Mutations in a nanobody designed against an ATP-cone domain-containing protein

The target is an ATP-cone domain-containing protein from an Oscillospiraceae bacterium.

Target sequence: MRIIKRSGQNEKFSLNKLRLSVTYASDRSGKPLNKGDLDVVVSEIMQIIGNRDSIKSVHIKMITAGVLYVLGFREISKQYSDFKV

Starting nanobody, numbered sequentially along its chain: QVQLVESGGGLVQAGGSLRLSCAVSGRTSSILFMGWFRQAPGKEREFVATILTYSGRILYADSVKGRFTISRDTAKNMVFLQMNSLKIEDTALYYCAVLVIDLDLPDDETGLPLYWGQGTQVTVSS

Co-folded model of the target and the binder:
Amino acid sequence: MRIIKRSGQNEKFSLNKLRLSVTYASDRSGKPLNKGDLDVVVSEIMQIIGNRDSIKSVHIKMITAGVLYVLGFREISKQYSDFKV
Amino acid sequence: QVQLVESGGGLVQAGGSLRLSCAVSGRTSSILFMGWFRQAPGKEREFVATILTYSGRILYADSVKGRFTISRDTAKNMVFLQMNSLKIEDTALYYCAVLVIDLDLPDDETGLPLYWGQGTQVTVSS
Repeated sequence: MRIIKRSGQNEKFSLNKLRLSVTYASDRSGKPLNKGDLDVVVSEIMQIIGNRDSIKSVHIKMITAGVLYVLGFREISKQYSDFKV
Repeated sequence: QVQLVESGGGLVQAGGSLRLSCAVSGRTSSILFMGWFRQAPGKEREFVATILTYSGRILYADSVKGRFTISRDTAKNMVFLQMNSLKIEDTALYYCAVLVIDLDLPDDETGLPLYWGQGTQVTVSS
């Protein structure tokens, strides 16, 4: 699966890069995710993304922030959405 | 645009039951989750229950587990909250909420596209 950035640049989707981005926002929040919660967050994001050939980077950011918000990690959701797309 | 209309609120005695309904209309093809929040006077809005539509995962606040049941009717784009064993502490304005992200549209929008209804009042008396 490919990530399409606002610049039009393509890059390969990386599950590890997604996990690291959530971990970074989580560490800045003051109530970081444990491993189990991180796994649930990532699992929900991956089910929404599904088997797409490509996805826009802004949509991954919105999905991630949305999943964090709904699962009760509102401060982490806010920290995540503060990153520019 | 998305519009949400809540119904089913009212006055009920402690120990009683109510069923809230939320009809979701408009552009509903890409709903990521549907849920209920509530706000009591002088308090912040709090999470009650949600369904994540892609996984089917259901989440409840600890304060309502075992008493409230969230469900949906996918064909009618409706979400419901069955509230049993109501307590005085459940008195609040109950809001339906949805998150809609259309992955096929241009990326002109930012922020969380979270839509809220106007709320329906639930009052529990002793």

All structures and binding outcomes described here come from prediction, and none has been measured.

Trial 1 introduces F33→I in CDR1, where the phenylalanine lies against target G66 and V70. Predicted affinity falls relative to the starting design, and the nanobody can no longer be placed reliably on the target. Glycine leaves a helix face open, and a flat ring probably covers that spot better than a shorter, branched side chain.

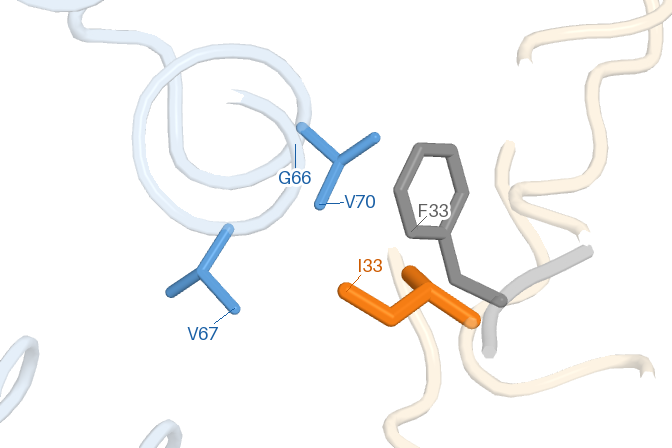
Mutation F33→I near target G66, V67 and V70, with the old side chain in gray, the new one in orange and target residues in blue. The close-ups each come from a single predicted structure, whose polar contacts are dashed; the text counts only contacts that most of the models share.

Trial 2, again from the starting design, makes L103→F in CDR3. The leucine contacts target R52, H59 and I63. The mutant is a better predicted binder and becomes the best design so far. Phenylalanine meets the same residues, so the gain likely comes from a broader nonpolar surface, which suits isoleucine and the flat groups of arginine and histidine.

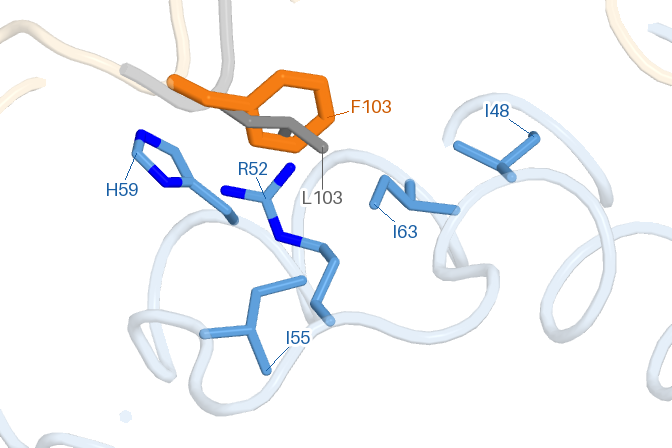
Mutation L103→F among target I48, R52, I55, H59 and I63.

Trial 3 combines Y54→W and S55→N in CDR2. Y54 rests on target Q47 and I48, and S55 hydrogen-bonds to target E44. The pair is predicted to weaken binding severely. W54 keeps the tyrosine's partners and adds target V67 and a hydrogen bond to E44, while N55 bonds to both E44 and Q47. However, binder L32, L52 and L59 lose contact with target I63, E44 and L71, respectively. The bulkier pair may disturb its neighbors, though neither mutation can be blamed individually.

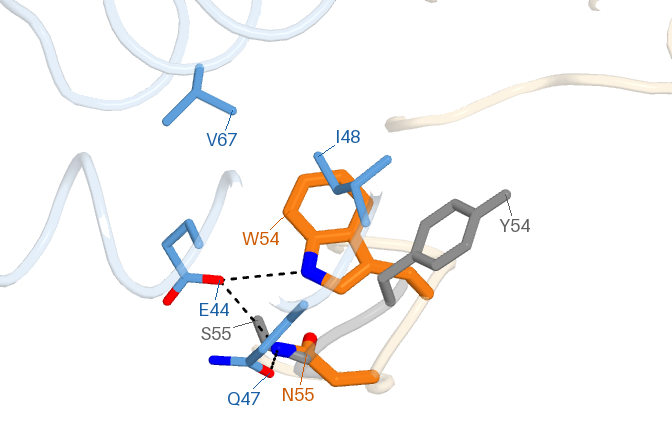
Mutations Y54→W and S55→N beside target E44, Q47, I48 and V67.

Trial 4 makes D107→P and L114→Q in CDR3. The aspartate only grazes target V58, and the leucine leans on target Y69. Predicted affinity rises, and both mutations are carried forward. P107 sits against target V58, H59 and M62, whereas Q114 leaves Y69 and merely brushes M62. Replacing a charge with a compact nonpolar ring plausibly suits this largely hydrophobic patch, but the glutamine and small rearrangements elsewhere may also contribute.

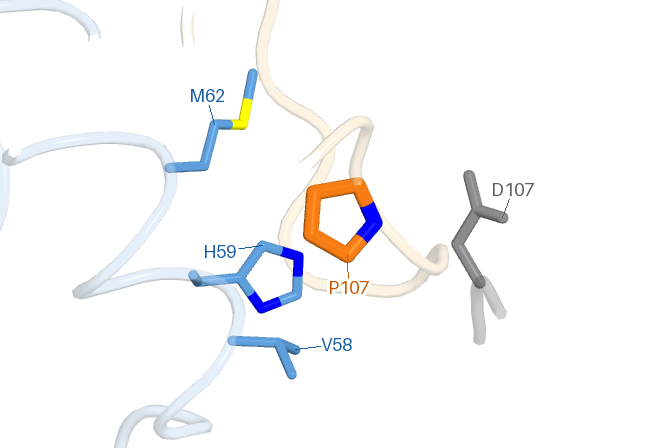
Mutation D107→P at target V58, H59 and M62, with the earlier binder superposed on the new pose.

Trial 5 pairs D102→H with P107→Y. The backbone of D102 hydrogen-bonds to target H59, and P107 covers target V58, H59 and M62. The result is a poorer predicted binder than the best design so far. The pose shifts, H102 loses the hydrogen bond, and Y107 retains only V58. Tyrosine may be too large to settle where proline does, or the histidine may alter the loop's shape.

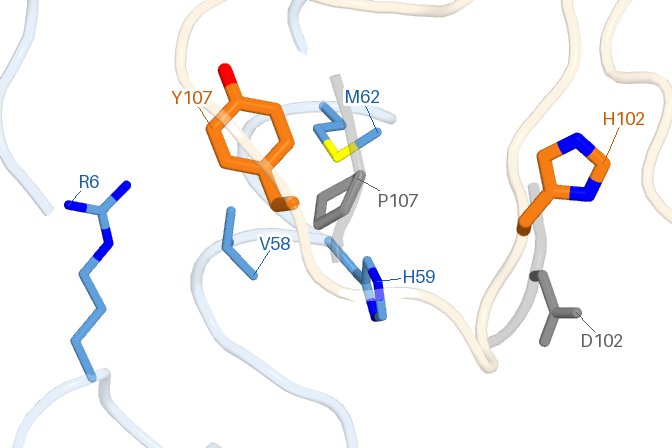
Mutations P107→Y and D102→H, shown with target R6, V58, H59 and M62.

Trial 6 tests L105→V, at a CDR3 residue whose backbone hydrogen-bonds to target H59. Predicted affinity is essentially unchanged, and the leucine is retained. Valine makes the same bond, which suggests that the main chain matters more here than the side chain.

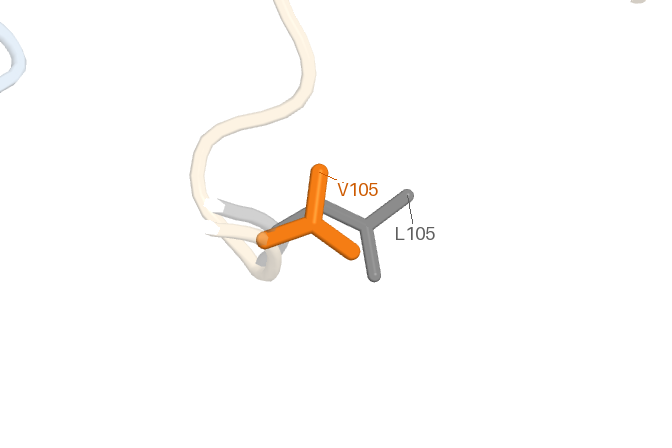
Mutation L105→V, with no target residue near enough to be drawn.

Trial 7 introduces L52→R in CDR2, where the leucine lies against target E44 and V70. This is predicted to impair binding greatly, and no dependable binding orientation emerges. Although the nearby glutamate offers an opposite charge, a long, charged side chain probably fits poorly in a space that leucine fills with nonpolar contacts.

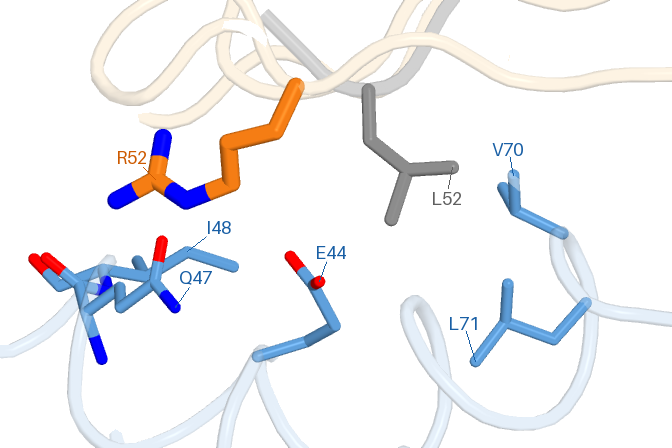
Binder mutation L52→R amid target E44, Q47, I48, V70 and L71.

Trial 8 combines L32→S in CDR1 with E109→P in CDR3. L32 touches target I48, while E109 forms salt bridges with target R6 and K61 and lies along V58 and K61. Predicted affinity falls sharply. Neither new residue holds a lasting contact with the target, and binder L52 and Y54 slip off target V70 and Q47. The loss of a hydrophobic contact, of the charge pairing, or of both could account for the drop.

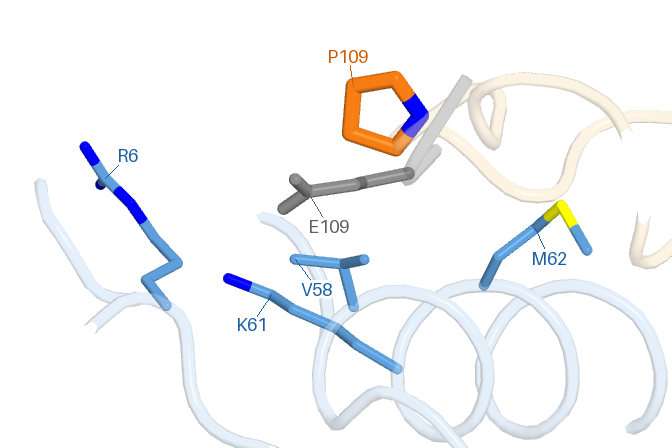
Mutation E109→P near target R6, V58, K61 and M62.

Trial 9 makes F103→H. In the best design so far, this phenylalanine nestles among target R52, I55, H59 and I63. The mutation is predicted to weaken binding. Histidine keeps only H59, binder I101 leaves target M62 and I63, and the backbone bond from binder D102 to H59 disappears. A ring alone seems insufficient: the smaller, more polar histidine probably suits the isoleucines less well and supports the surrounding loop less firmly.

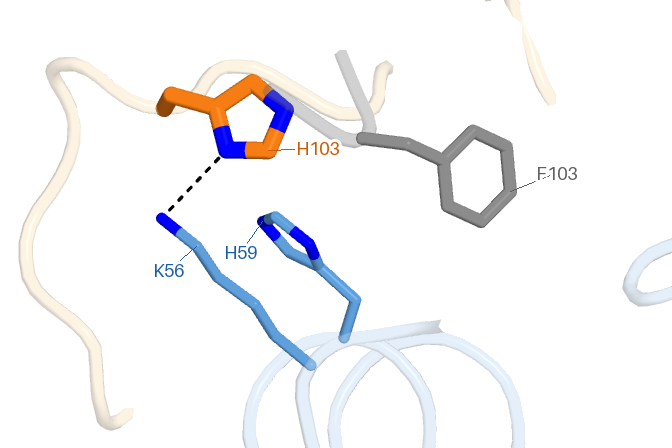
Mutation F103→H beside target K56 and H59, with the earlier binder superposed on the new pose.

Trial 10 joins T50→Y with S55→N in CDR2. T50 contacts target V70, and S55 hydrogen-bonds to target E44. This variant is a poorer predicted binder. Y50 still meets V70, and N55 again bonds to target E44 and Q47, but binder L52 and R57 lose their close fit against E44. As in trial 3, extra hydrogen bonds may fail to repay disturbed packing. Asparagine is common to both trials, yet its own effect is not isolated.

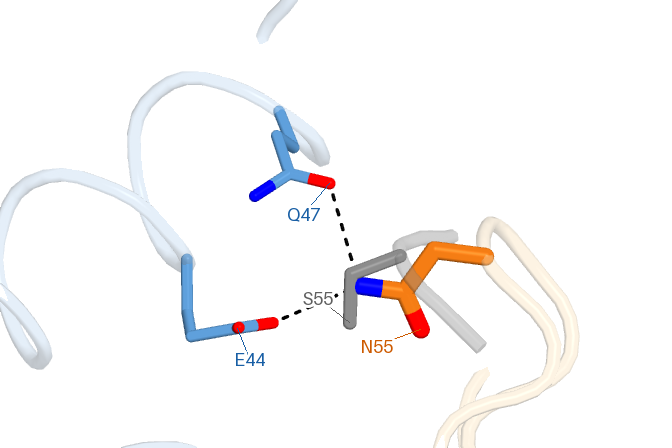
Mutation S55→N facing target E44 and Q47.

Trial 11 makes L59→R in CDR2 and L99→R in CDR3. These leucines touch target L71 and M62, respectively. Together the mutations are predicted to strengthen binding, and both enter the best design so far. R59 keeps L71 and adds a hydrogen bond to the backbone of target V70, R99 stays against M62, and binder L52 now also reaches L71. Arginine can lay its hydrocarbon stem on a nonpolar residue while its tip donates a hydrogen bond, here near the end of a helix. That offers a likely reason for the gain, although the share due to R99 is unknown.

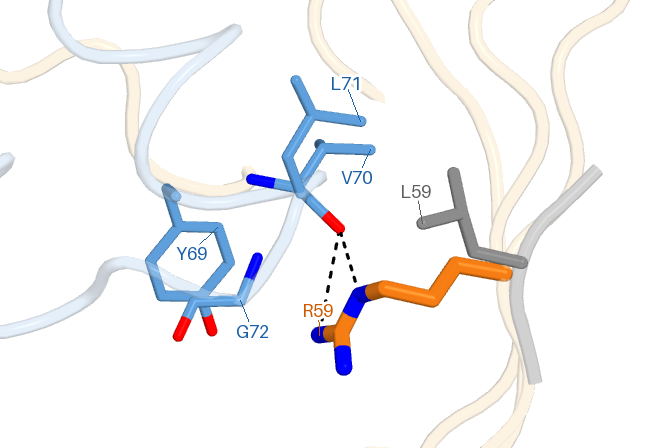
Binder mutation L59→R next to target Y69, V70, L71 and G72.

Trial 12 pairs T50→F with R57→N in CDR2. T50 rests on target V70, while R57 stretches across target V40, E44 and L71 and forms a salt bridge with E44. Predicted affinity falls. F50 contacts target Y69 as well as V70, but N57 makes only a hydrogen bond to E44, and binder R59 loses its bond to the V70 backbone. Asparagine is probably too short to cover the same surface, and the new ring may crowd R59.

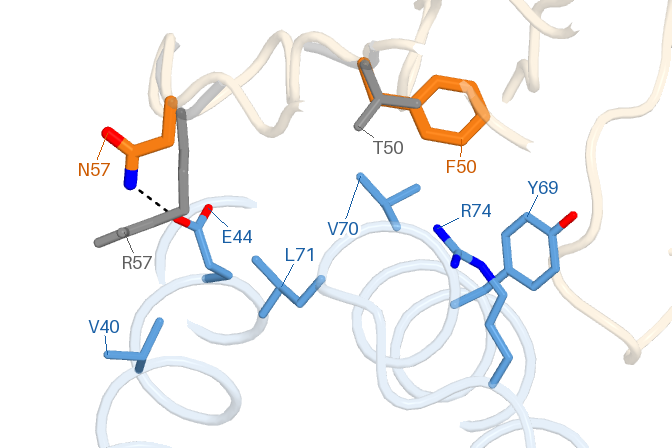
Mutations R57→N and T50→F, shown with target V40, E44, Y69, V70, L71 and R74.

Trial 13 combines Y54→S with R57→E. The tyrosine lies on target I48, and the arginine pairs with target E44 while covering V40 and L71. The combination is predicted to impair binding. S54 makes only glancing contact, E57 brings a negative charge close to E44, and binder R59 again loses its hydrogen bond. Charge repulsion and reduced packing are both plausible causes.

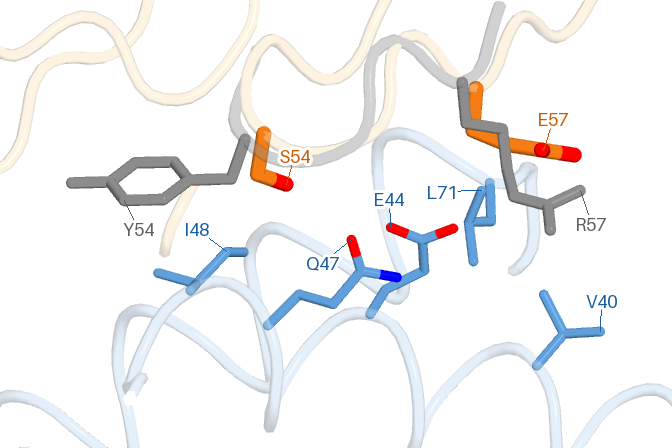
Mutations R57→E and Y54→S near target V40, E44, Q47, I48 and L71.

Trial 14 introduces D108→V and G111→V in CDR3. D108 skims target M62, and G111 lightly touches target M62, A65 and G66. The double mutant is a poorer predicted binder. V108 remains marginal, while V111 presses against target A65, G66 and Y69. Meanwhile binder F33 trades G66 for Y69, framework residue F37 leaves Y69, and E109 fits less closely against target K61. The valine at 111 may simply displace existing contacts, though the loss of D108 could also matter.

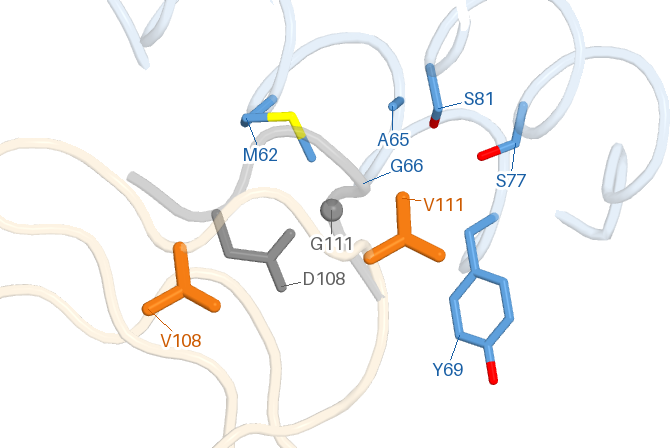
Mutations G111→V and D108→V, shown with target M62, A65, G66, Y69, S77 and S81.

Trial 15 tests R57→K alone, replacing the arginine that spans target V40, E44 and L71 and pairs with E44. Predicted affinity holds about level, and the arginine is kept. Lysine covers the same residues without forming the salt bridge. A long, positively charged side chain therefore seems to be enough, even without that particular bond.

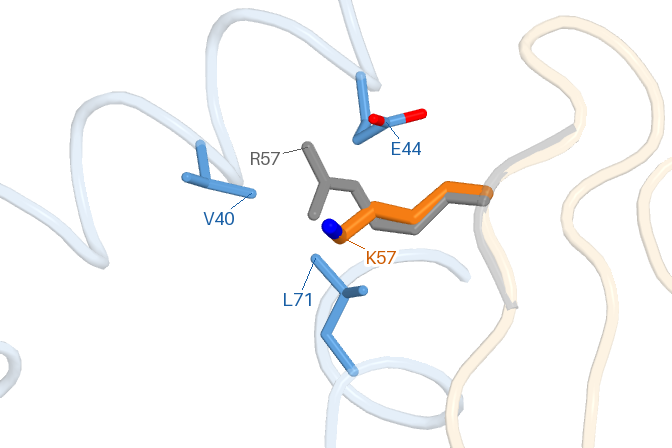
Mutation R57→K alongside target V40, E44 and L71.

Trial 16 makes F33→Y and P107→V. F33 covers target G66 and V70, and P107 contacts target V58, H59 and M62. The pair leaves predicted binding much the same and is not adopted. Both new residues keep their predecessors' partners, suggesting that position 33 accepts either aromatic ring and that position 107 needs a compact nonpolar side chain more than proline specifically.

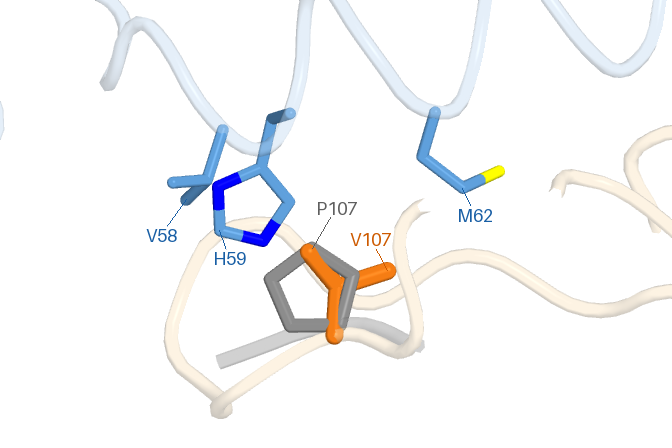
Mutation P107→V against target V58, H59 and M62.

The best design overall is that of trial 11, carrying L59→R, L99→R, L103→F, D107→P and L114→Q. It is a far better predicted binder than the starting nanobody, and its interface is modelled with confidence.

Final nanobody sequence: QVQLVESGGGLVQAGGSLRLSCAVSGRTSSILFMGWFRQAPGKEREFVATILTYSGRIRYADSVKGRFTISRDTAKNMVFLQMNSLKIEDTALYYCAVRVIDFDLPPDETGLPQYWGQGTQVTVSS

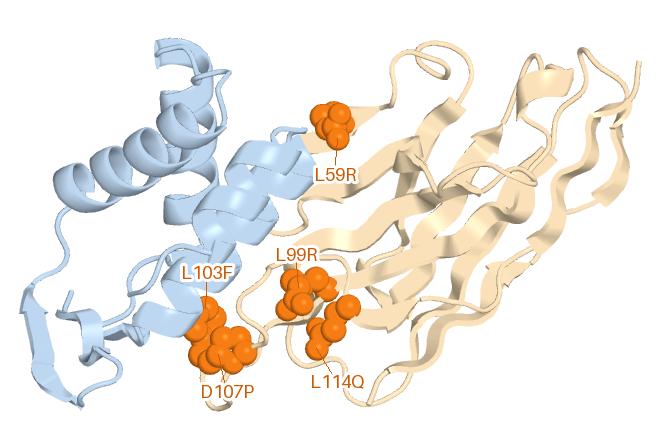
The final complex, with the target in pale blue, the nanobody in pale orange and the side chains that differ from the start as orange spheres.

For this target, the predictions favor close nonpolar coverage of the helical surface from V58 to L71. On the binder, that means an aromatic residue at 33 over target G66 and V70, leucine at 52 against target V70, and phenylalanine at 103 beside target R52, I55, H59 and I63. The last is the only predicted gain traced to a single mutation. Paired mutations further point to proline or valine at 107 and to keeping L32 and Y54 on target I48.

Around this core, the predictions favor arginine or lysine at binder position 57 near target E44. With less certainty, they support serine at 55, arginine at 59 reaching the target V70 backbone, and glutamate at 109 facing target R6 and K61. The preferred models also preserve the backbone hydrogen bonds from binder positions 102 and 105 to target H59.

The predictions disfavor isoleucine at binder position 33, arginine at 52 and histidine at 103. On evidence from pairs only, they also argue against a short or acidic residue at 57 and added bulk at 50, 54, 55, 107 or 111. New contacts at a mutated position do not by themselves raise predicted affinity, especially when neighboring residues lose theirs.